The target is a DUF6578 domain-containing protein from Nocardioides.

Target sequence: MDALVWVDAYEVQCCGEPFTVGLNVTWPMSGQLNIAAFMELTGADTAASVSMAVDRHARRAEDTVDHTGTVTRIERYRCRHAQGHVVPGTVEVRPIFEADGWEPEEDGVDFVGYLVTLTDIQRAVEG

Starting nanobody, numbered sequentially along the chain: QVQLQESGGGLVQPGGSLRLSCAASGLTSSIYSTSWYRQAPGKERELVATTFSLSPRTQYADSVKGRFTISRDNAKNTVSLQMNSLKPEDTAVYYCNLTEYFTPRRYKYWGQGTQVTVSS

Co-folded model of the target and the binder:
């Protein structure tokens, strides 16, 4: 069973580790998604398929649950922003094999993060 | 609402130094990055340097590498740009740009700018 998971650049840069296609990961995830913002970034069809986002900075522990899964696809997202919104027509998406959370800044172009496909996704069992 | 206050600009001779500061207030979320941009008369605004809130990584325009240093004081929400070995080509209005993080959105805020003039 595949799931699309958003991994913001911020979440890797602060305290995440680099990851690659084929890696088994355990990530804290939230299902509380800003759907309107994802529609602007990914388009409506993709936004409807995003199930969770990695969140290592949730204010309440109950707002995230660890999930395990195997990375099968990584898409890097870059775009321009104006007044908090994606500037239409500026989204660049690139499939990549490895993600380390870092891209050079370019004038006005923001590296936002990754849309990651995980297979065999499961909630981690609490001990 | 987020407000940015730049300071430290002025007139300096070639080879001199200046230190710019950008103090942020009114933040509603986490800072993703803070950048310095500059705009000289008749030219487009260009990125000079960027620092990231949760990483020691920095980025510089090629034209300032080795001469400028960006640094951050997390306790004061202040970012500084140390500018050494200044050249007339560095003459510009320097702007602070702060990006707030609210996944997947980015909110960008600009200061009013501070003039740097390098002239004999």
């Amino acid at each position: 069973m595949d799931a699309l998971v958003w991994v913001d650049a911020y979440e890797v840069q602060c305290c995440g580790e680099p990851f690659t296609v084929g890696l088994n990961v355990t990530w804290p995830m939230s299902g509380q998604l800003n759907i309107a913002a994802f529609m602007e970034l990914t388009g409506a069809d993709t936004a409807a398929s995003v199930s969770m986002a990695v969140d290592r900075h949730a204010r309440r522990a109950e707002d995230t649950v660890d999930h395990t899964g195997t990375v099968t696809r990584i898409e890097r997202y870059r775009c321009r922003h104006a007044q908090g919104h994606v500037v239409p027509g500026t989204v660049e998406v690139r499939p990549i094999f490895e993600a380390d959370g870092w891209e050079p800044e370019e004038d006005g172009v923001d590296f936002v993060g990754y849309l990651v496909t995980l297979t065999d996704i499961q909630r981690a069992v609490e001990g | 609402q987020v407000q940015l206050q730049e300071s430290g600009g002025g007139l300096v001779q070639p080879g001199g130094s200046l230190r710019l500061s950008c103090a942020a207030s009114g933040l509603t979320s986490s800072i993703y990055s803070t950048s310095w941009y500059r705009q000289a008369p008749g030219k487009e605004r260009e990125l000079v340097a960027t620092t990231f809130s949760l990483s020691p990584r920095t980025q510089y325009a090629d034209s300032v590498k080795g001469r400028f240093t960006i640094s951050r004081d997390n306790a004061k929400n202040t970012v500084s740009l140390q500018m050494n070995s200044l050249k007339p080509e560095d003459t510009a209005v320097y702007y602070c740009n702060l990006t707030e993080y609210f996944t997947p959105r980015r909110y960008k805020y600009w200061g009013q700018g501070t003039q740097v003039t390098v002239s004999s």

All structures and outcomes here were computed, and none was confirmed by experiment.

## Candidate 1: T103V

In the binder's CDR3, Thr103 hydrogen-bonded to the target's Trp6 and Asp8. Under the T103V substitution, the predicted interaction was essentially unaffected. Valine, similar in shape but without a hydroxyl, lost those bonds while still touching Asp8, which suggested that the hydroxyl was dispensable. The starting design remained the current lead.

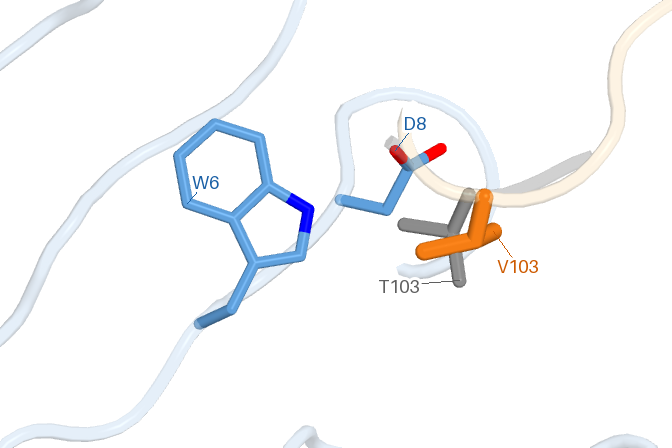
T103V near Trp6 and Asp8, with the old side chain gray, the new one orange and target residues blue. The close-ups each come from a single predicted structure, whose polar contacts are dashed; a bond that most other predictions lack is treated as absent in the text.

## Candidate 2: Y107H

Tyr107 in CDR3 rested against Gly84 in a target loop. Compared with the current lead, Y107H was computed to be flat for binding. Histidine kept the contact, so a smaller ring seemed to serve equally well. The substitution was not retained.

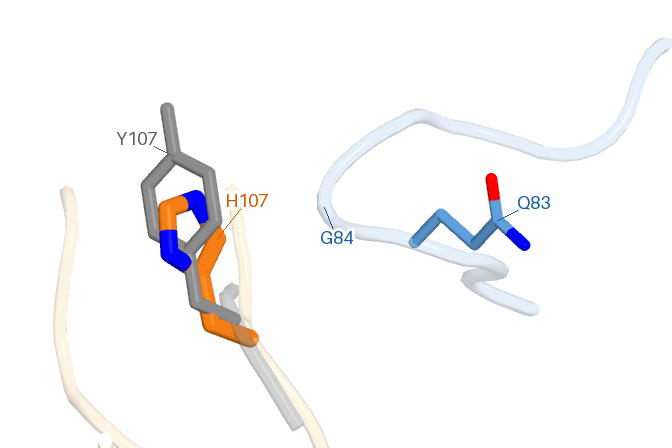
Y107H beside the target's Gln83 and Gly84.

## Candidate 3: Y101M and T103L

Tyr101 in CDR3 touched the target's Asp8 and Tyr10 and hydrogen-bonded to Glu11, while Thr103 bonded to Trp6 and Asp8. With Y101M and T103L, the binder was predicted to grip far more loosely, and both were dropped. The complex could not be modelled reliably. Losing the aromatic ring or crowding position 103 might have been responsible.

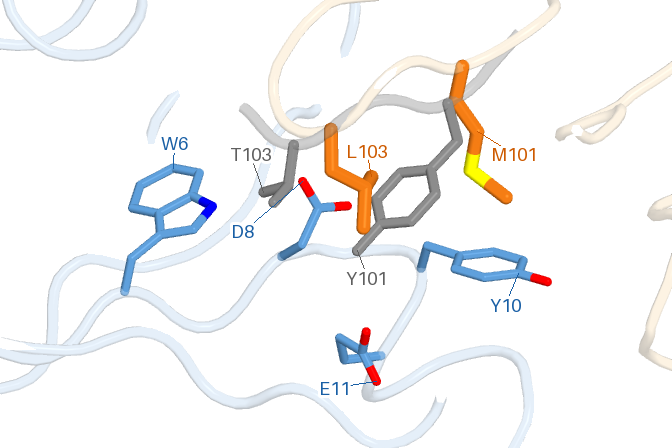
Y101M and T103L near the target's Trp6, Asp8, Tyr10 and Glu11.

## Candidate 4: T50N and L54Y

In CDR2, Thr50 touched the target's Glu105, and Leu54 lay against Tyr10 and Cys14 in a target helix. T50N with L54Y was predicted to be neutral for binding. Both new residues kept the same partners, and the larger tyrosine apparently found nothing more to hold. The current lead stood.

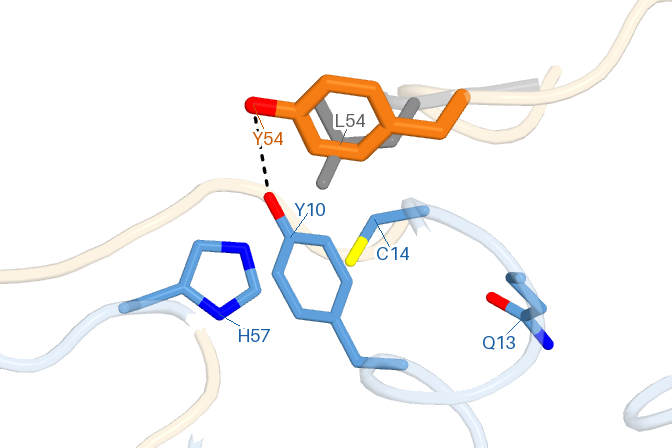
L54Y beside the target's Tyr10, Gln13, Cys14 and His57.

## Candidate 5: S30Y and P104W

Ser30 in CDR1 touched the target's Tyr10, and Pro104 in CDR3 nestled among Trp6, Ala37, Phe38 and Leu41. By prediction, S30Y with P104W left the binder holding less tightly, and neither was kept. No dependable binding geometry emerged. Tryptophan may have overfilled the hydrophobic pocket that suited a compact proline, although Tyr30 could also have contributed.

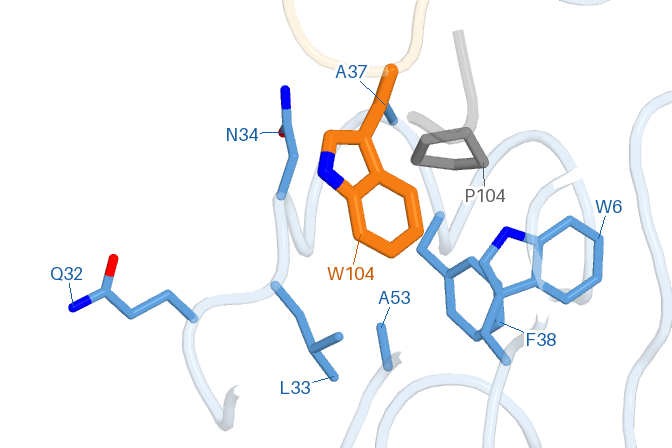
P104W near the target's Trp6, Asn34, Ala37 and Phe38.

## Candidate 6: T103V and R105L

T103V returned, now with R105L. Thr103 bonded to the target's Trp6 and Asp8, while Arg105 in CDR3 touched Ala37 and formed a salt bridge with Glu40. Under this variant, the predicted interaction was favored, and it became the current lead.

Leu105 gave up the salt bridge but contacted both Ala37 and His81, and the backbone of neighboring Arg106 gained a hydrogen bond to His81. Since T103V alone had been neutral, the gain probably came from Leu105, by itself or together with Val103. In this setting, nonpolar contact may have been worth more than the charge pair.

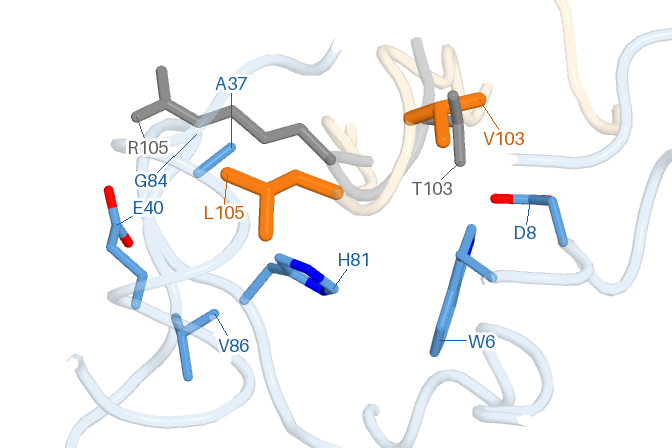
T103V and R105L near the target's Trp6, Asp8, Ala37, Glu40 and His81.

## Candidate 7: I31L

Ile31 in CDR1 only grazed the target's Tyr10. Against the current lead, I31L was computed to be strongly positive for binding, and it was carried forward along with Val103 and Leu105.

Leucine, which branches farther from the backbone, reached both Tyr10 and His57, and the binder shifted on the target. Its Tyr32 let go of Tyr10 and Gln13, while Phe52 gained Tyr10, Thr50 met Trp102, and framework Tyr37 hydrogen-bonded to Glu105. The binder's Arg57 now lay along the target's Gln13 to Glu17 stretch. The benefit plausibly came from this whole rearrangement more than from leucine's own contacts.

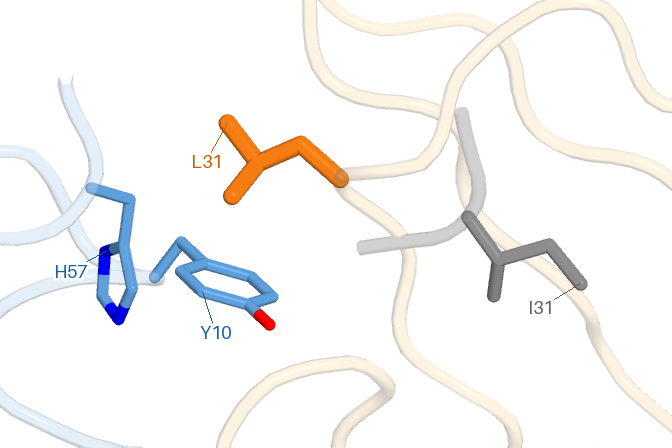
I31L beside the target's Tyr10 and His57, with the old binder laid onto the new pose.

## Candidate 8: R57T and Y101D

Arg57 in CDR2 hydrogen-bonded to the target backbone at Gln13, Cys14 and Gly16 and formed a salt bridge with Glu17. Tyr101 leaned on the target's Tyr10. Once R57T and Y101D were made, the modelled grip was far looser, and the pair was discarded. Thr57 reached only Cys14, while Asp101 brought a negative charge close to the target's Asp8. Lost bonds and charge repulsion were both plausible causes.

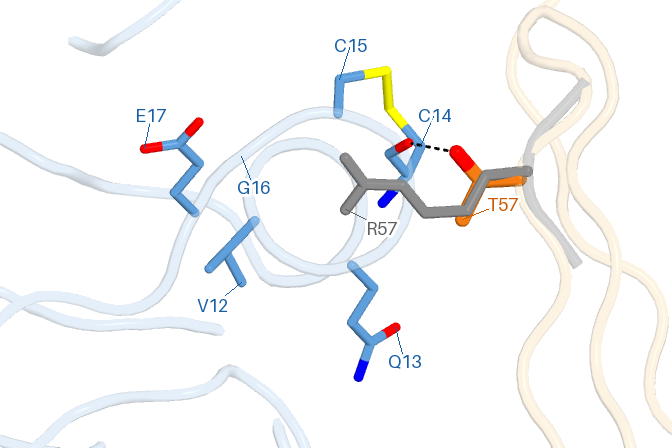
R57T beside the target's Gln13, Cys14, Gly16 and Glu17.

## Candidate 9: R106D and Y107L

Arg106 in CDR3 formed a salt bridge with the target's Asp8 and hydrogen-bonded to the backbone of Phe111 and Val112. Tyr107 touched Gln83 and Gly84. R106D with Y107L was predicted to be severely detrimental to binding, so the current lead stayed. Leu107 preserved its contacts, whereas Asp106 lost the bonds and faced Asp8 with a like charge. The charge reversal was the likelier cause, though it was not tested alone.

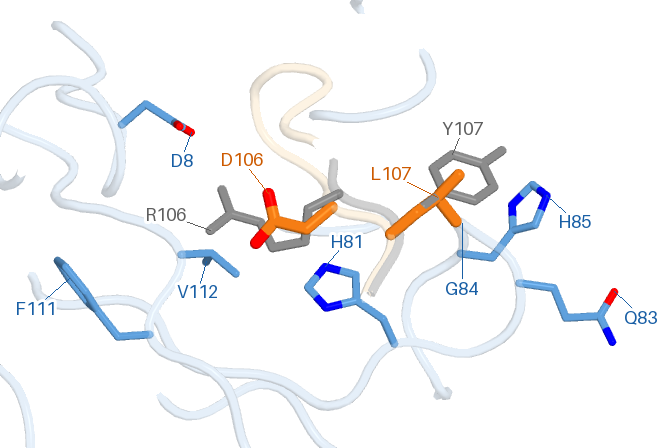
R106D and Y107L near the target's Asp8, Gln83, Gly84, Phe111 and Val112.

## Candidate 10: L31D and L105R

Leu31 contacted the target's Tyr10 and His57, and Leu105 now touched only Ala37. By prediction, L31D with L105R left binding about as tight as before, and the current lead kept both leucines.

Asp31 held Tyr10 but lost His57, and the backbone hydrogen bonds from the binder's Ser53 and Leu54 to Tyr10 disappeared. Arg105 restored the salt bridge with Glu40. These effects may have cancelled, or neither leucine may have been essential in this arrangement. A substitution that helps at one stage need not remain indispensable.

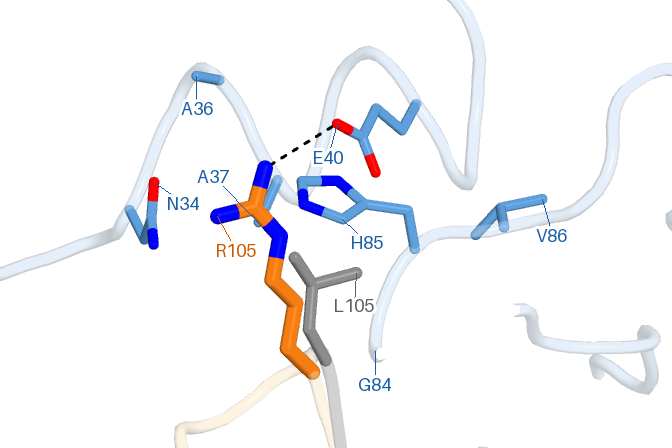
L105R near the target's Asn34, Ala37 and Glu40.

## Candidate 11: F52V and R57A

Phe52 in CDR2 sat among the target's Tyr10, Gln13, Cys14 and Trp102, and Arg57 bonded along Gln13 to Glu17. Under F52V with R57A, the predicted interaction was disfavored, and neither was adopted. Val52 no longer reached Gln13 or Trp102, and Ala57 merely touched Cys14. Both side chains were probably too short, but their shares of the loss could not be separated.

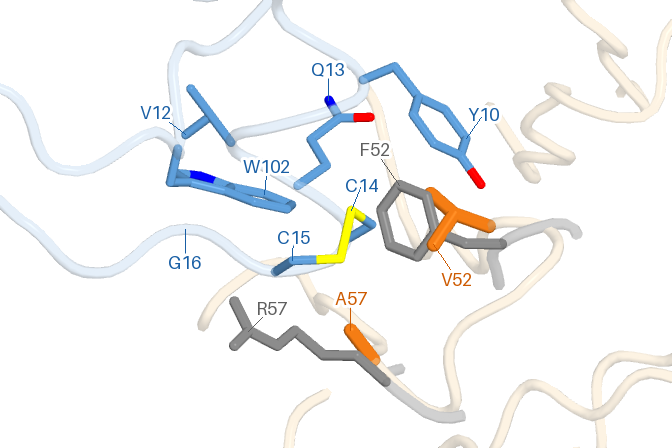
F52V and R57A near the target's Tyr10, Gln13, Cys14, Gly16 and Trp102.

## Candidate 12: S33I

Ser33 in CDR1 made only glancing contact with the target's Tyr10. Relative to the current lead, S33I was computed to be strongly negative for binding and was set aside. Isoleucine did press against Tyr10, but Leu31 lost the target's His57, and Thr50 and Phe52 both lost Trp102. The added bulk seemed to push the binder out of position, gaining a local contact at the expense of others.

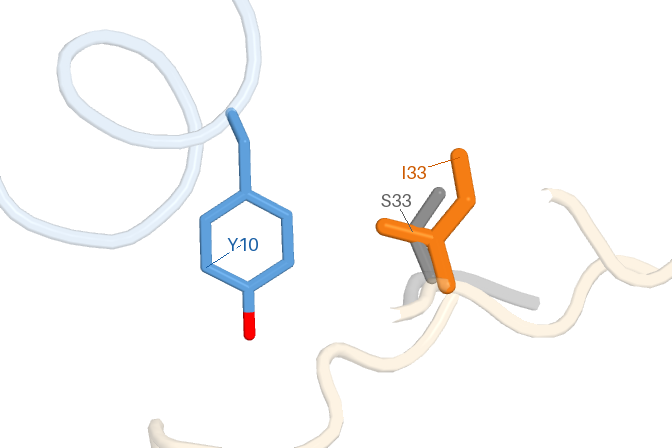
S33I beside the target's Tyr10.

## Candidate 13: R57L

This time Arg57, with its bonds to the target backbone and its salt bridge to Glu17, was changed alone. With R57L, the binder was predicted to grip far more loosely, and arginine stayed. Leucine touched only Cys14, and Thr50 and Phe52 slipped off the target's Trp102.

Arginine's long reach and charged, hydrogen-donating tip probably anchored this region, in keeping with the losses in the threonine and alanine candidates. The contacts did not explain why the pair containing alanine suffered less.

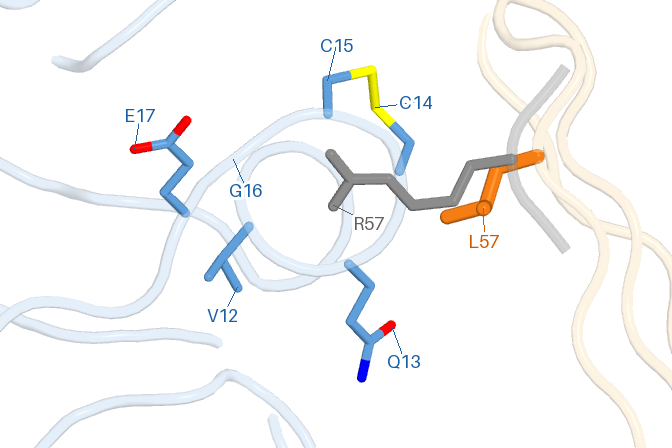
R57L beside the target's Gln13, Cys14, Cys15, Gly16 and Glu17.

## Candidate 14: S55N

Ser55 in CDR2 touched the target's Cys14 and hydrogen-bonded to its backbone. S55N was expected to be detrimental to binding and was not kept. Asparagine contacted Cys14 and Cys15 but lost the hydrogen bond. Although also polar, its longer side chain apparently could not match the geometry of serine's hydroxyl.

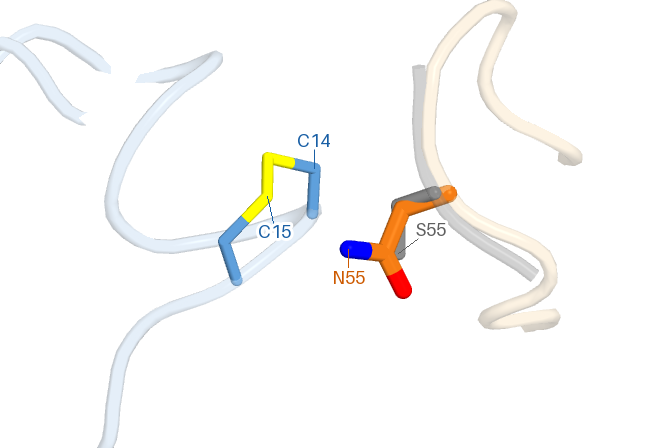
S55N beside the target's Cys14 and Cys15.

## Candidate 15: F52Y

F52Y added a hydroxyl to the ring lying among the target's Tyr10, Gln13, Cys14 and Trp102. The prediction had the binder holding less tightly, so phenylalanine remained. Tyr52 lost Trp102, as did Thr50 and Gln59, and framework Tyr37 lost its bond to the target's Glu105. As with valine, the link to Trp102 was broken, suggesting a site closely fitted to phenylalanine.

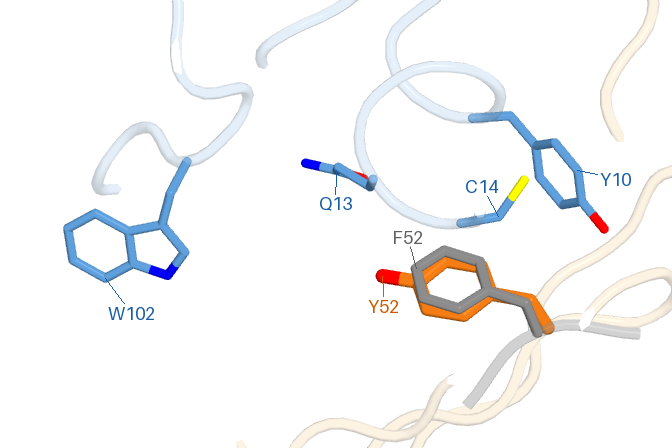
F52Y among the target's Tyr10, Gln13, Cys14 and Trp102.

## The final design and the target's preferences

Candidate 7 was the best overall. It carried I31L, T103V and R105L, had a confidently modelled interface, and was predicted to bind far better than the starting nanobody.

Final sequence: QVQLQESGGGLVQPGGSLRLSCAASGLTSSLYSTSWYRQAPGKERELVATTFSLSPRTQYADSVKGRFTISRDNAKNTVSLQMNSLKPEDTAVYYCNLTEYFVPLRYKYWGQGTQVTVSS

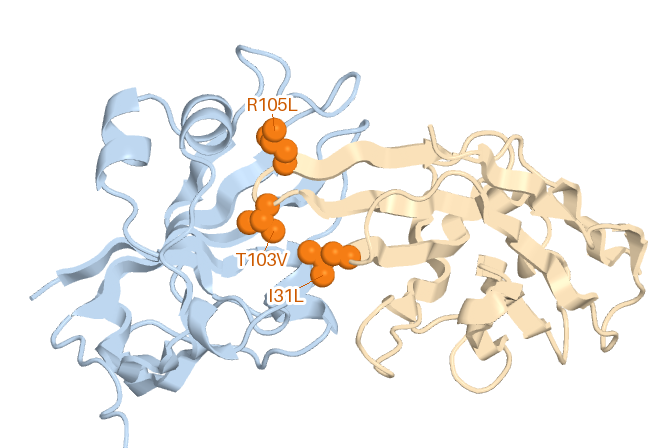
The final complex, with the target pale blue, the binder pale orange and side chains that differ from the start as orange spheres.

In CDR2, the predictions favored arginine at 57 to engage the target backbone and Glu17, phenylalanine at 52 to span Tyr10 and Trp102, and serine at 55 to bond to Cys14. In CDR1, they favored a small residue at 33 and leucine at 31, although aspartate at 31 was tolerated alongside Arg105.

In CDR3, the evidence came mostly from paired substitutions and was less certain. It supported arginine at 106 facing the target's Asp8, a compact proline at 104 in the hydrophobic pocket, and tyrosine at 101 against Tyr10. Position 103 accepted threonine or valine, and leucine's advantage at 105 appeared to depend on context. Positions 50, 54 and 107 tolerated the neutral exchanges tried before the binder shifted.

The predictions argued against negative charge near the target's Asp8, extra bulk at binder positions 33 and probably 104, and changes that stripped the hydrogen bonds around Cys14 or pulled CDR2 away from Trp102.